# Shaping an antibody Fv against FlbD

The target is the flagellar protein FlbD from Eubacteriales.

Target sequence: MIFLTKLDGKEFLLNELMIESVTETPDTVITLSNGHTYIVRESMKELQNKILEYNRRRRRFGRKAAADGQEPLT

Starting Fv, numbered sequentially along each chain: VH: QVQLVQSGAEMKKPGSSVKVSCKASGGTFRLSRIDWVRQAPGQGLEWMGGIYINYGYPKYAEKFQGRLTITADRATNTAYMELSSLRFEDTAIYYCARLKIIDNIPIGFDYWGQGTLVTVSS VL: DIVMTQSPLSLPVTPGEPASISCRSNQSPPIINGNTYLNWYLQRPGQSPQVLIYFVSNRAPGVPDRFSGSGSGTDFTLKISRVEAEDVGVYYCMQAIPGQYTFGPGTKVDIK

All structures and binding outcomes here are computed predictions, and none has been tested experimentally.

## 1. VH p.Pro106Tyr + VL p.Ile32Tyr

The starting design is the first template. Its VH Pro106, in CDR-H3, rests against target Leu7, Asp27 and Ile39, while VL Ile32, in CDR-L1, meets target Val29 and Ile39.

The mutant ranks lower and is dropped. It has no reliably modeled binding pose, so its contacts are unknown. Either tyrosine may be too bulky for this largely hydrophobic patch.

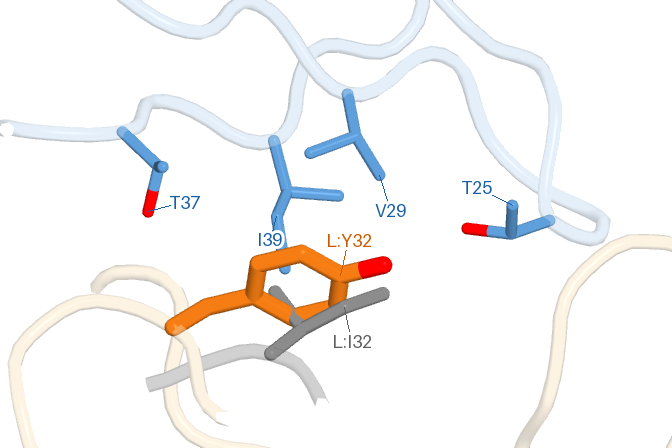
VL p.Ile32Tyr, with the old side chain in gray, the new one in orange, and target Thr25, Val29, Thr37 and Ile39 in blue. These views use one predicted model apiece and draw its polar contacts as dashes; the discussion ignores those that don't recur across predictions.

## 2. VH p.Lys59Arg + VL p.Ile97Arg

VH Lys59, in CDR-H2, forms a salt bridge with target Glu24, lies against Pro26, and hydrogen-bonds to Thr28 and the Pro26 backbone. VL Ile97, in CDR-L3, only grazes target Glu24, Thr25 and Pro26.

This pair scores below the template, which stays. The complex cannot be modeled with confidence. Arginine keeps lysine's charge, but its broader tip may not fit the same partners; the new VL charge could also be responsible.

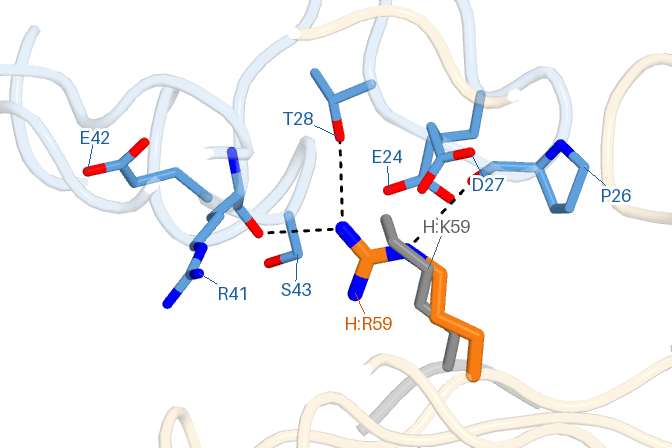
VH p.Lys59Arg with target Glu24, Pro26, Asp27 and Thr28.

## 3. VH p.Lys59Phe + VL p.Pro98Lys

VH Lys59, the partner of target Glu24, Pro26 and Thr28, now becomes aromatic. VL Pro98, in CDR-L3, only brushes target Glu24 and Thr25.

The changes are predicted to diminish binding and are discarded. Again no dependable pose emerges. A phenyl ring cannot reproduce lysine's polar bonds, a plausible cost, though the VL change may contribute.

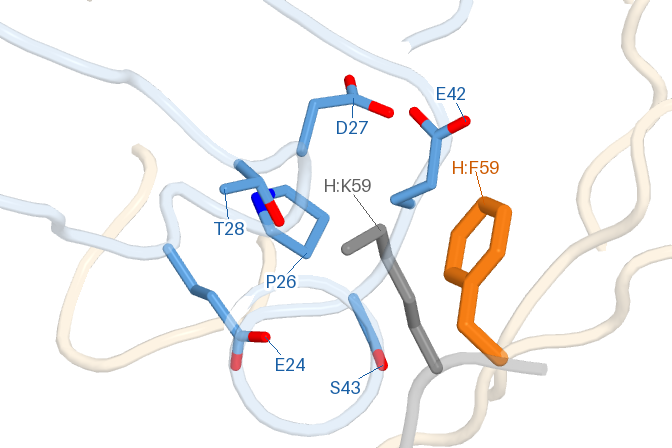
VH p.Lys59Phe with target Glu24, Pro26, Asp27 and Thr28.

## 4. VH p.Leu31Asn + VH p.Tyr57Phe

VH Leu31, in CDR-H1, hydrogen-bonds through its backbone to target Arg41. VH Tyr57, in CDR-H2, leans on target Glu46.

The mutant ranks higher and becomes the template. Both new residues keep those contacts. Elsewhere, VH Lys59 loses its salt bridge to target Glu24, and VH Pro106 loses its packing against target Asp27 and Ile39. The contacts therefore do not explain the gain.

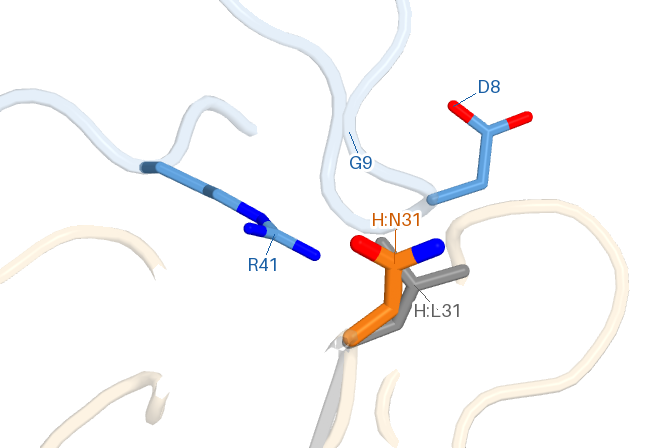
VH p.Leu31Asn beside target Asp8, Gly9 and Arg41.

## 5. VH p.Tyr52Phe + VL p.Ile97Ala

In this template, VH Tyr52 of CDR-H2 hydrogen-bonds to target Asp27 and lies against Arg41. VL Ile97 has only marginal contact with target Glu24, Thr25 and Pro26.

The pair is predicted to boost binding greatly, and both changes are carried forward. VH Phe52 gives up the hydrogen bond and sits against target Leu7 and Arg41, while VL Ala97 stays peripheral. Hydrogen bonds appear from VH Asn104 to target Asp8 and from VL Tyr101 to target Asp27. Removing the hydroxyl may let the ring settle on a nonpolar surface and free target Asp27 for another partner, but the smaller VL side chain could share the credit.

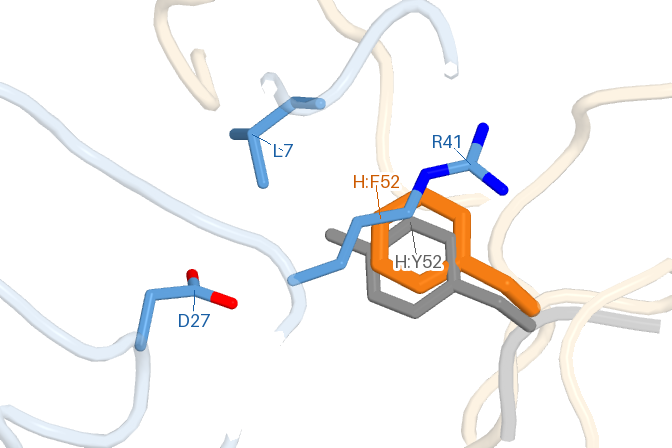
VH p.Tyr52Phe among target Leu7, Asp27 and Arg41.

## 6. VH p.Arg30Ser + VH p.Gly108His

Neither VH Arg30, in CDR-H1, nor VH Gly108, in CDR-H3, touches the target consistently.

This mutant scores above the template and replaces it. The new residues also lack stable target contacts, but VH Phe57 now reaches target Arg41 and Glu42. The effect is probably indirect, perhaps through loop shape or reduced positive charge, and cannot be assigned to either change.

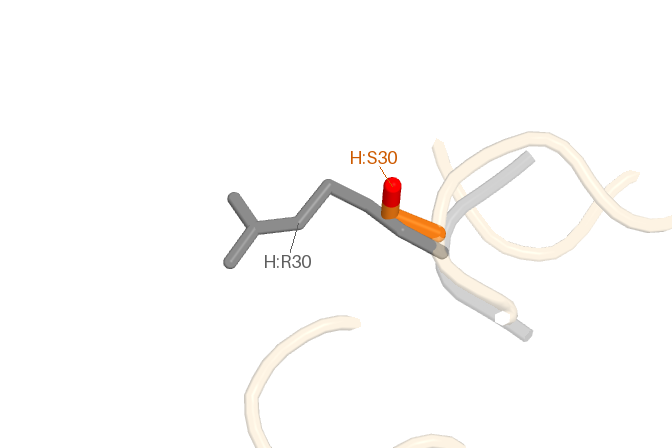
VH p.Arg30Ser, with no target residue near enough to draw.

## 7. VL p.Tyr101Pro

VL Tyr101, in CDR-L3, rests against target Pro26 and hydrogen-bonds to Asp27.

Proline is predicted to be severely damaging, so tyrosine stays. No trustworthy pose is obtained. Proline has neither the aromatic face nor the hydroxyl, and it restricts the backbone, so it probably sacrifices these interactions and may distort the loop.

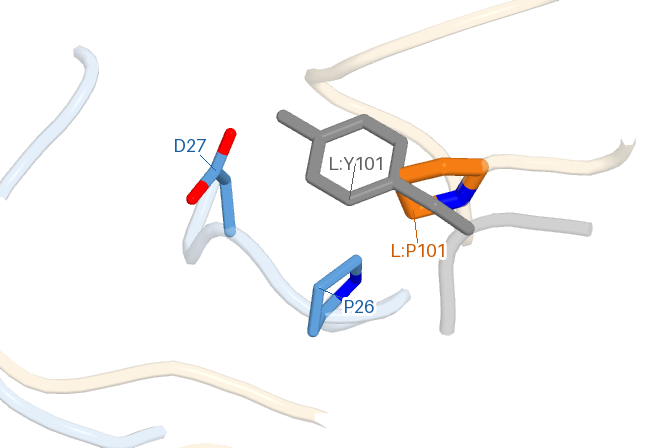
VL p.Tyr101Pro beside target Pro26 and Asp27.

## 8. VH p.Phe57Tyr

VH Phe57 contacts target Arg41, Glu42 and Glu46. This change restores the starting residue.

Tyrosine is predicted to be tolerated, ranking about level, and the template keeps phenylalanine. VH Tyr57 retains only the contact with target Glu46, so the wider packing seems to add little. This hints that VH p.Leu31Asn mattered more in mutant 4, although the surrounding sequence has since changed.

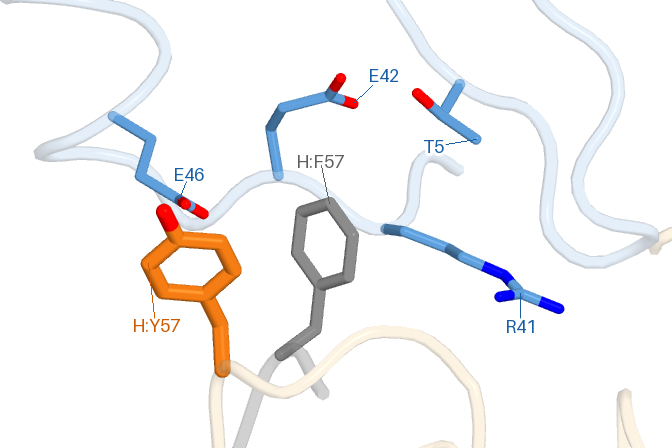
VH p.Phe57Tyr with target Thr5, Arg41, Glu42 and Glu46.

## 9. VH p.Tyr55Asp

VH Tyr55, in CDR-H2, makes only glancing contact with target Gly9 and Arg41.

Aspartate is predicted to be advantageous and enters the template. VH Asp55 presses against target Arg41 and forms a salt bridge with it, while VH Phe52 loses its packing against target Leu7. The likely reason for the gain is that a poorly engaged ring gives way to a carboxylate complementing the nearby positive charge.

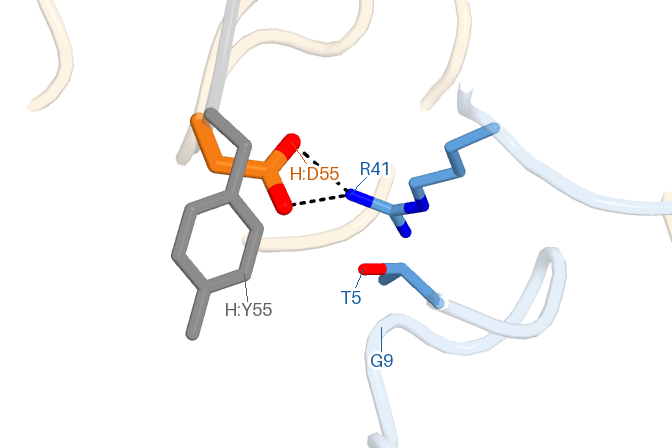
VH p.Tyr55Asp with target Thr5, Gly9 and Arg41.

## 10. VH p.Phe57Leu + VL p.Gly99Asn

VH Phe57 spans target Arg41, Glu42 and Glu46. VL Gly99, in CDR-L3, shares a backbone-to-backbone hydrogen bond with target Glu24.

The mutant ranks lower and is set aside. VL Asn99 preserves the backbone bond and VH Phe52 regains target Leu7, but VH Leu57 scarcely reaches target Arg41 and Glu46. Since phenylalanine and tyrosine fare alike, this position may need an aromatic ring's reach. A cost from replacing the flexible glycine remains possible.

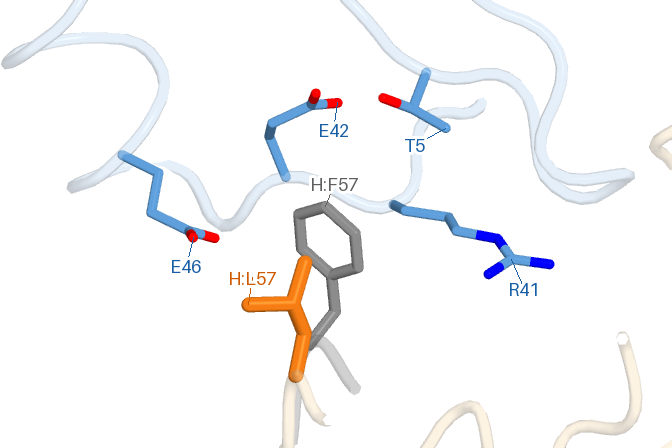
VH p.Phe57Leu with target Thr5, Arg41, Glu42 and Glu46.

## 11. VH p.Asn104Glu + VH p.Pro106His

In CDR-H3, VH Asn104 lies against target Lys6 and Asp8, hydrogen-bonding to the backbone of Leu7 and Asp8 and to the Asp8 side chain. VH Pro106 contacts target Leu7 and Ile39.

The pair scores far below the template and is rejected. VH Glu104 forms a salt bridge with target Lys6 but loses asparagine's hydrogen bonds. VH His106 keeps proline's partners and adds target Asp27. Elsewhere, VH Lys59 regains its salt bridge, while contacts with target Thr25, Pro26 and Arg41 are lost. The salt bridges apparently cannot compensate: glutamate lacks the amide's hydrogen-bond donor and brings negative charge near target Asp8. Histidine may also reshape the loop.

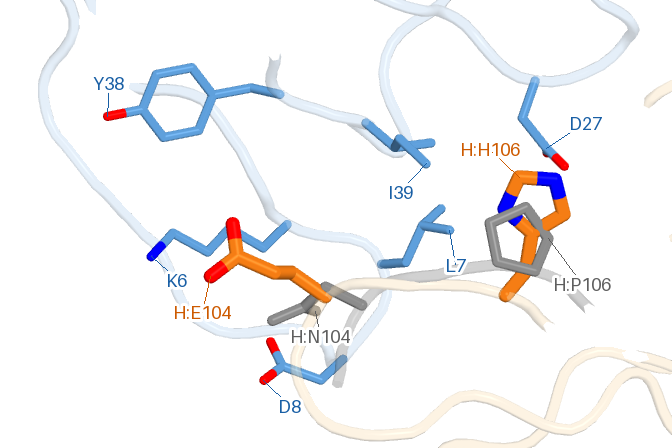
VH p.Asn104Glu + VH p.Pro106His with target Lys6, Leu7, Asp8, Asp27 and Ile39.

## 12. VH p.Asn31Pro + VH p.Phe52Asn

In the current template, VH Asn31 hydrogen-bonds to the backbone of target Asp8, and VH Phe52 rests on target Arg41.

Predicted binding diminishes, so the template stands. VH Pro31 has no lasting target contact, and VH Asn52 only skims target Leu7 and Arg41. VH Asn54 also loses a hydrogen bond to target Arg41, and VH Asp55 and Phe57 lose some packing. Either change could be loosening the arrangement around that arginine.

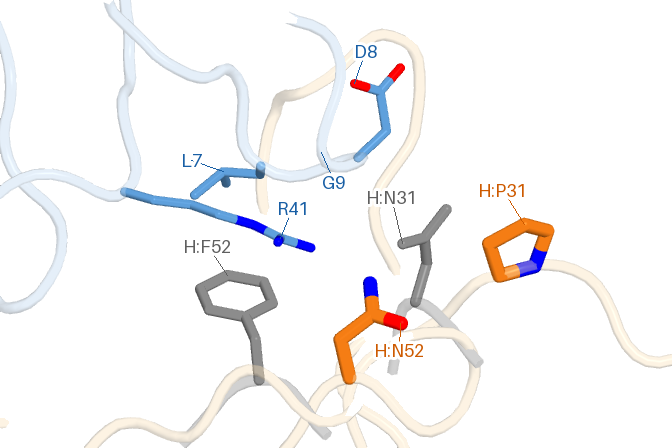
VH p.Asn31Pro + VH p.Phe52Asn with target Leu7, Asp8, Gly9 and Arg41.

## 13. VL p.Pro98Glu + VL p.Tyr101Phe

VL Pro98 lightly touches target Glu24 and Thr25. VL Tyr101 sits against target Pro26 and hydrogen-bonds to Asp27.

This mutant ranks lower and is not kept. VL Glu98 remains marginal, and VL Phe101 holds target Pro26 but loses the hydrogen bond. VH Asn104 also loses its bond to the target Asp8 side chain, and VL Ile32 parts from target Val29. The missing hydroxyl is a plausible cause, with the surviving ring perhaps making the loss milder than with proline. Repulsion between VL Glu98 and target Glu24 could contribute too.

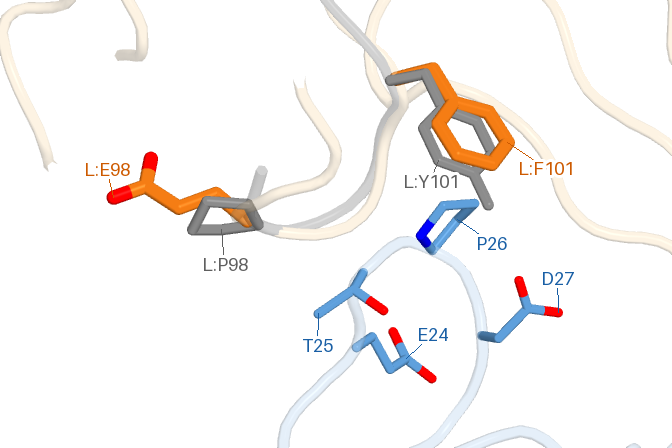
VL p.Pro98Glu + VL p.Tyr101Phe with target Glu24, Thr25, Pro26 and Asp27.

## 14. VH p.Asp55Ala + VH p.Lys59Tyr

VH Asp55 makes the salt bridge with target Arg41. VH Lys59 lies against target Pro26 and hydrogen-bonds to its backbone.

Together the changes are predicted to be damaging, and neither is retained. VH Ala55 hardly reaches target Arg41. VH Tyr59 stays against target Pro26 but hydrogen-bonds to Asp27 instead. Given mutant 9, the lost salt bridge is a likely cause, though tyrosine's share is unresolved.

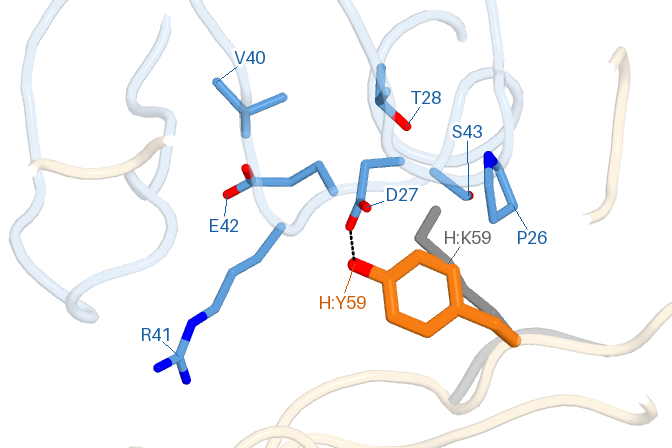
VH p.Lys59Tyr with target Pro26, Asp27, Thr28 and Arg41.

## 15. VH p.Ile101Val

VH Ile101, in CDR-H3, makes hydrophobic contact with target Leu7.

The mutant scores about level with the template, which keeps isoleucine. VH Val101 still meets target Leu7, and VH Lys59 recovers its salt bridge with target Glu24 without evident net benefit. A branched nonpolar side chain one carbon smaller appears sufficient here.

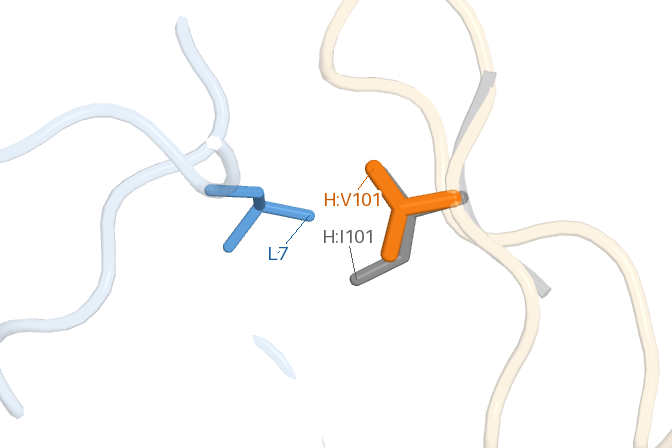
VH p.Ile101Val beside target Leu7.

## 16. VH p.Phe52Leu

The ring of VH Phe52, which lies against target Arg41, is exchanged for an aliphatic side chain.

Leucine ranks lower, and phenylalanine stays. VH Leu52 still touches target Arg41, but VH Asn54 loses its hydrogen bond to that residue, and VH Phe57 no longer lies against target Glu42 and Glu46. This single change suggests that the flat ring helps position its CDR-H2 neighbors, consistent with the similar losses in mutant 12.

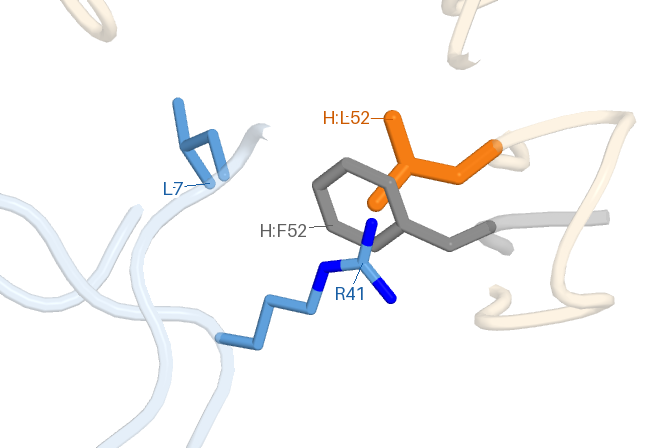
VH p.Phe52Leu with target Leu7 and Arg41.

## 17. VH p.Asn104Thr + VH p.Pro106Gly

VH Asn104 touches target Lys6 and hydrogen-bonds to Leu7 and Asp8, while VH Pro106 rests against target Leu7 and Ile39.

The pair is predicted to diminish binding sharply, leaving the template unchanged. VH Thr104 keeps only the contact with target Lys6, and VH Gly106 merely grazes target Leu7. Some contacts with target Arg41 and Thr25 also disappear. Threonine may be too short to reproduce the amide's bonds, while glycine removes both packing surface and rigidity. As in mutant 11, the effects cannot be separated.

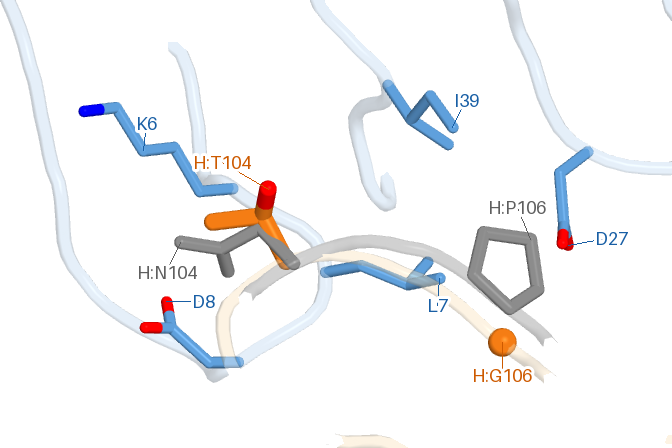
VH p.Asn104Thr + VH p.Pro106Gly with target Lys6, Leu7, Asp8, Asp27 and Ile39.

## The final design and what FlbD wants from a binder

Mutant 9 is the overall best, ranking far higher than the start with a confidently modeled interface. It carries VH p.Arg30Ser + VH p.Leu31Asn + VH p.Tyr52Phe + VH p.Tyr55Asp + VH p.Tyr57Phe + VH p.Gly108His + VL p.Ile97Ala.

Final Fv: VH: QVQLVQSGAEMKKPGSSVKVSCKASGGTFSNSRIDWVRQAPGQGLEWMGGIFINDGFPKYAEKFQGRLTITADRATNTAYMELSSLRFEDTAIYYCARLKIIDNIPIHFDYWGQGTLVTVSS VL: DIVMTQSPLSLPVTPGEPASISCRSNQSPPIINGNTYLNWYLQRPGQSPQVLIYFVSNRAPGVPDRFSGSGSGTDFTLKISRVEAEDVGVYYCMQAAPGQYTFGPGTKVDIK

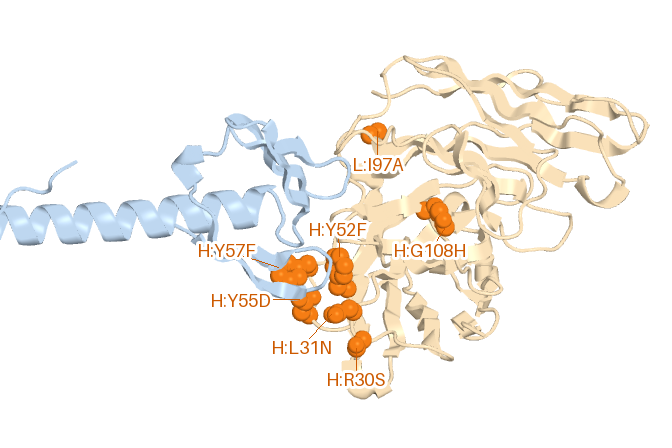
The final complex, with the target in pale blue, the binder in pale orange, and side chains that differ from the start as orange spheres.

Around target Arg41, the predictions favor an acidic and aromatic CDR-H2: aspartate at VH 55, phenylalanine at VH 52, and phenylalanine or tyrosine at VH 57. Single changes support the choices at VH 55 and VH 52 most directly.

Along target Lys6 to Asp8, they favor a hydrogen-bonding asparagine at VH 104 together with proline at VH 106, while either isoleucine or valine at VH 101 can cover target Leu7. At target Pro26 and Asp27, they favor tyrosine at VL 101, offering both ring and hydroxyl, and, on evidence from paired changes only, lysine at VH 59. VH Arg33 and Trp47 also engage this loop but are never varied.

The predictions disfavor removing the rings at VH 52 or VH 57, giving up the charge at VH 55, placing proline at VL 101, and replacing VH Asn104 and Pro106 together. They favor a new salt bridge where it replaces a weak contact, but not where it displaces an established hydrogen-bond network.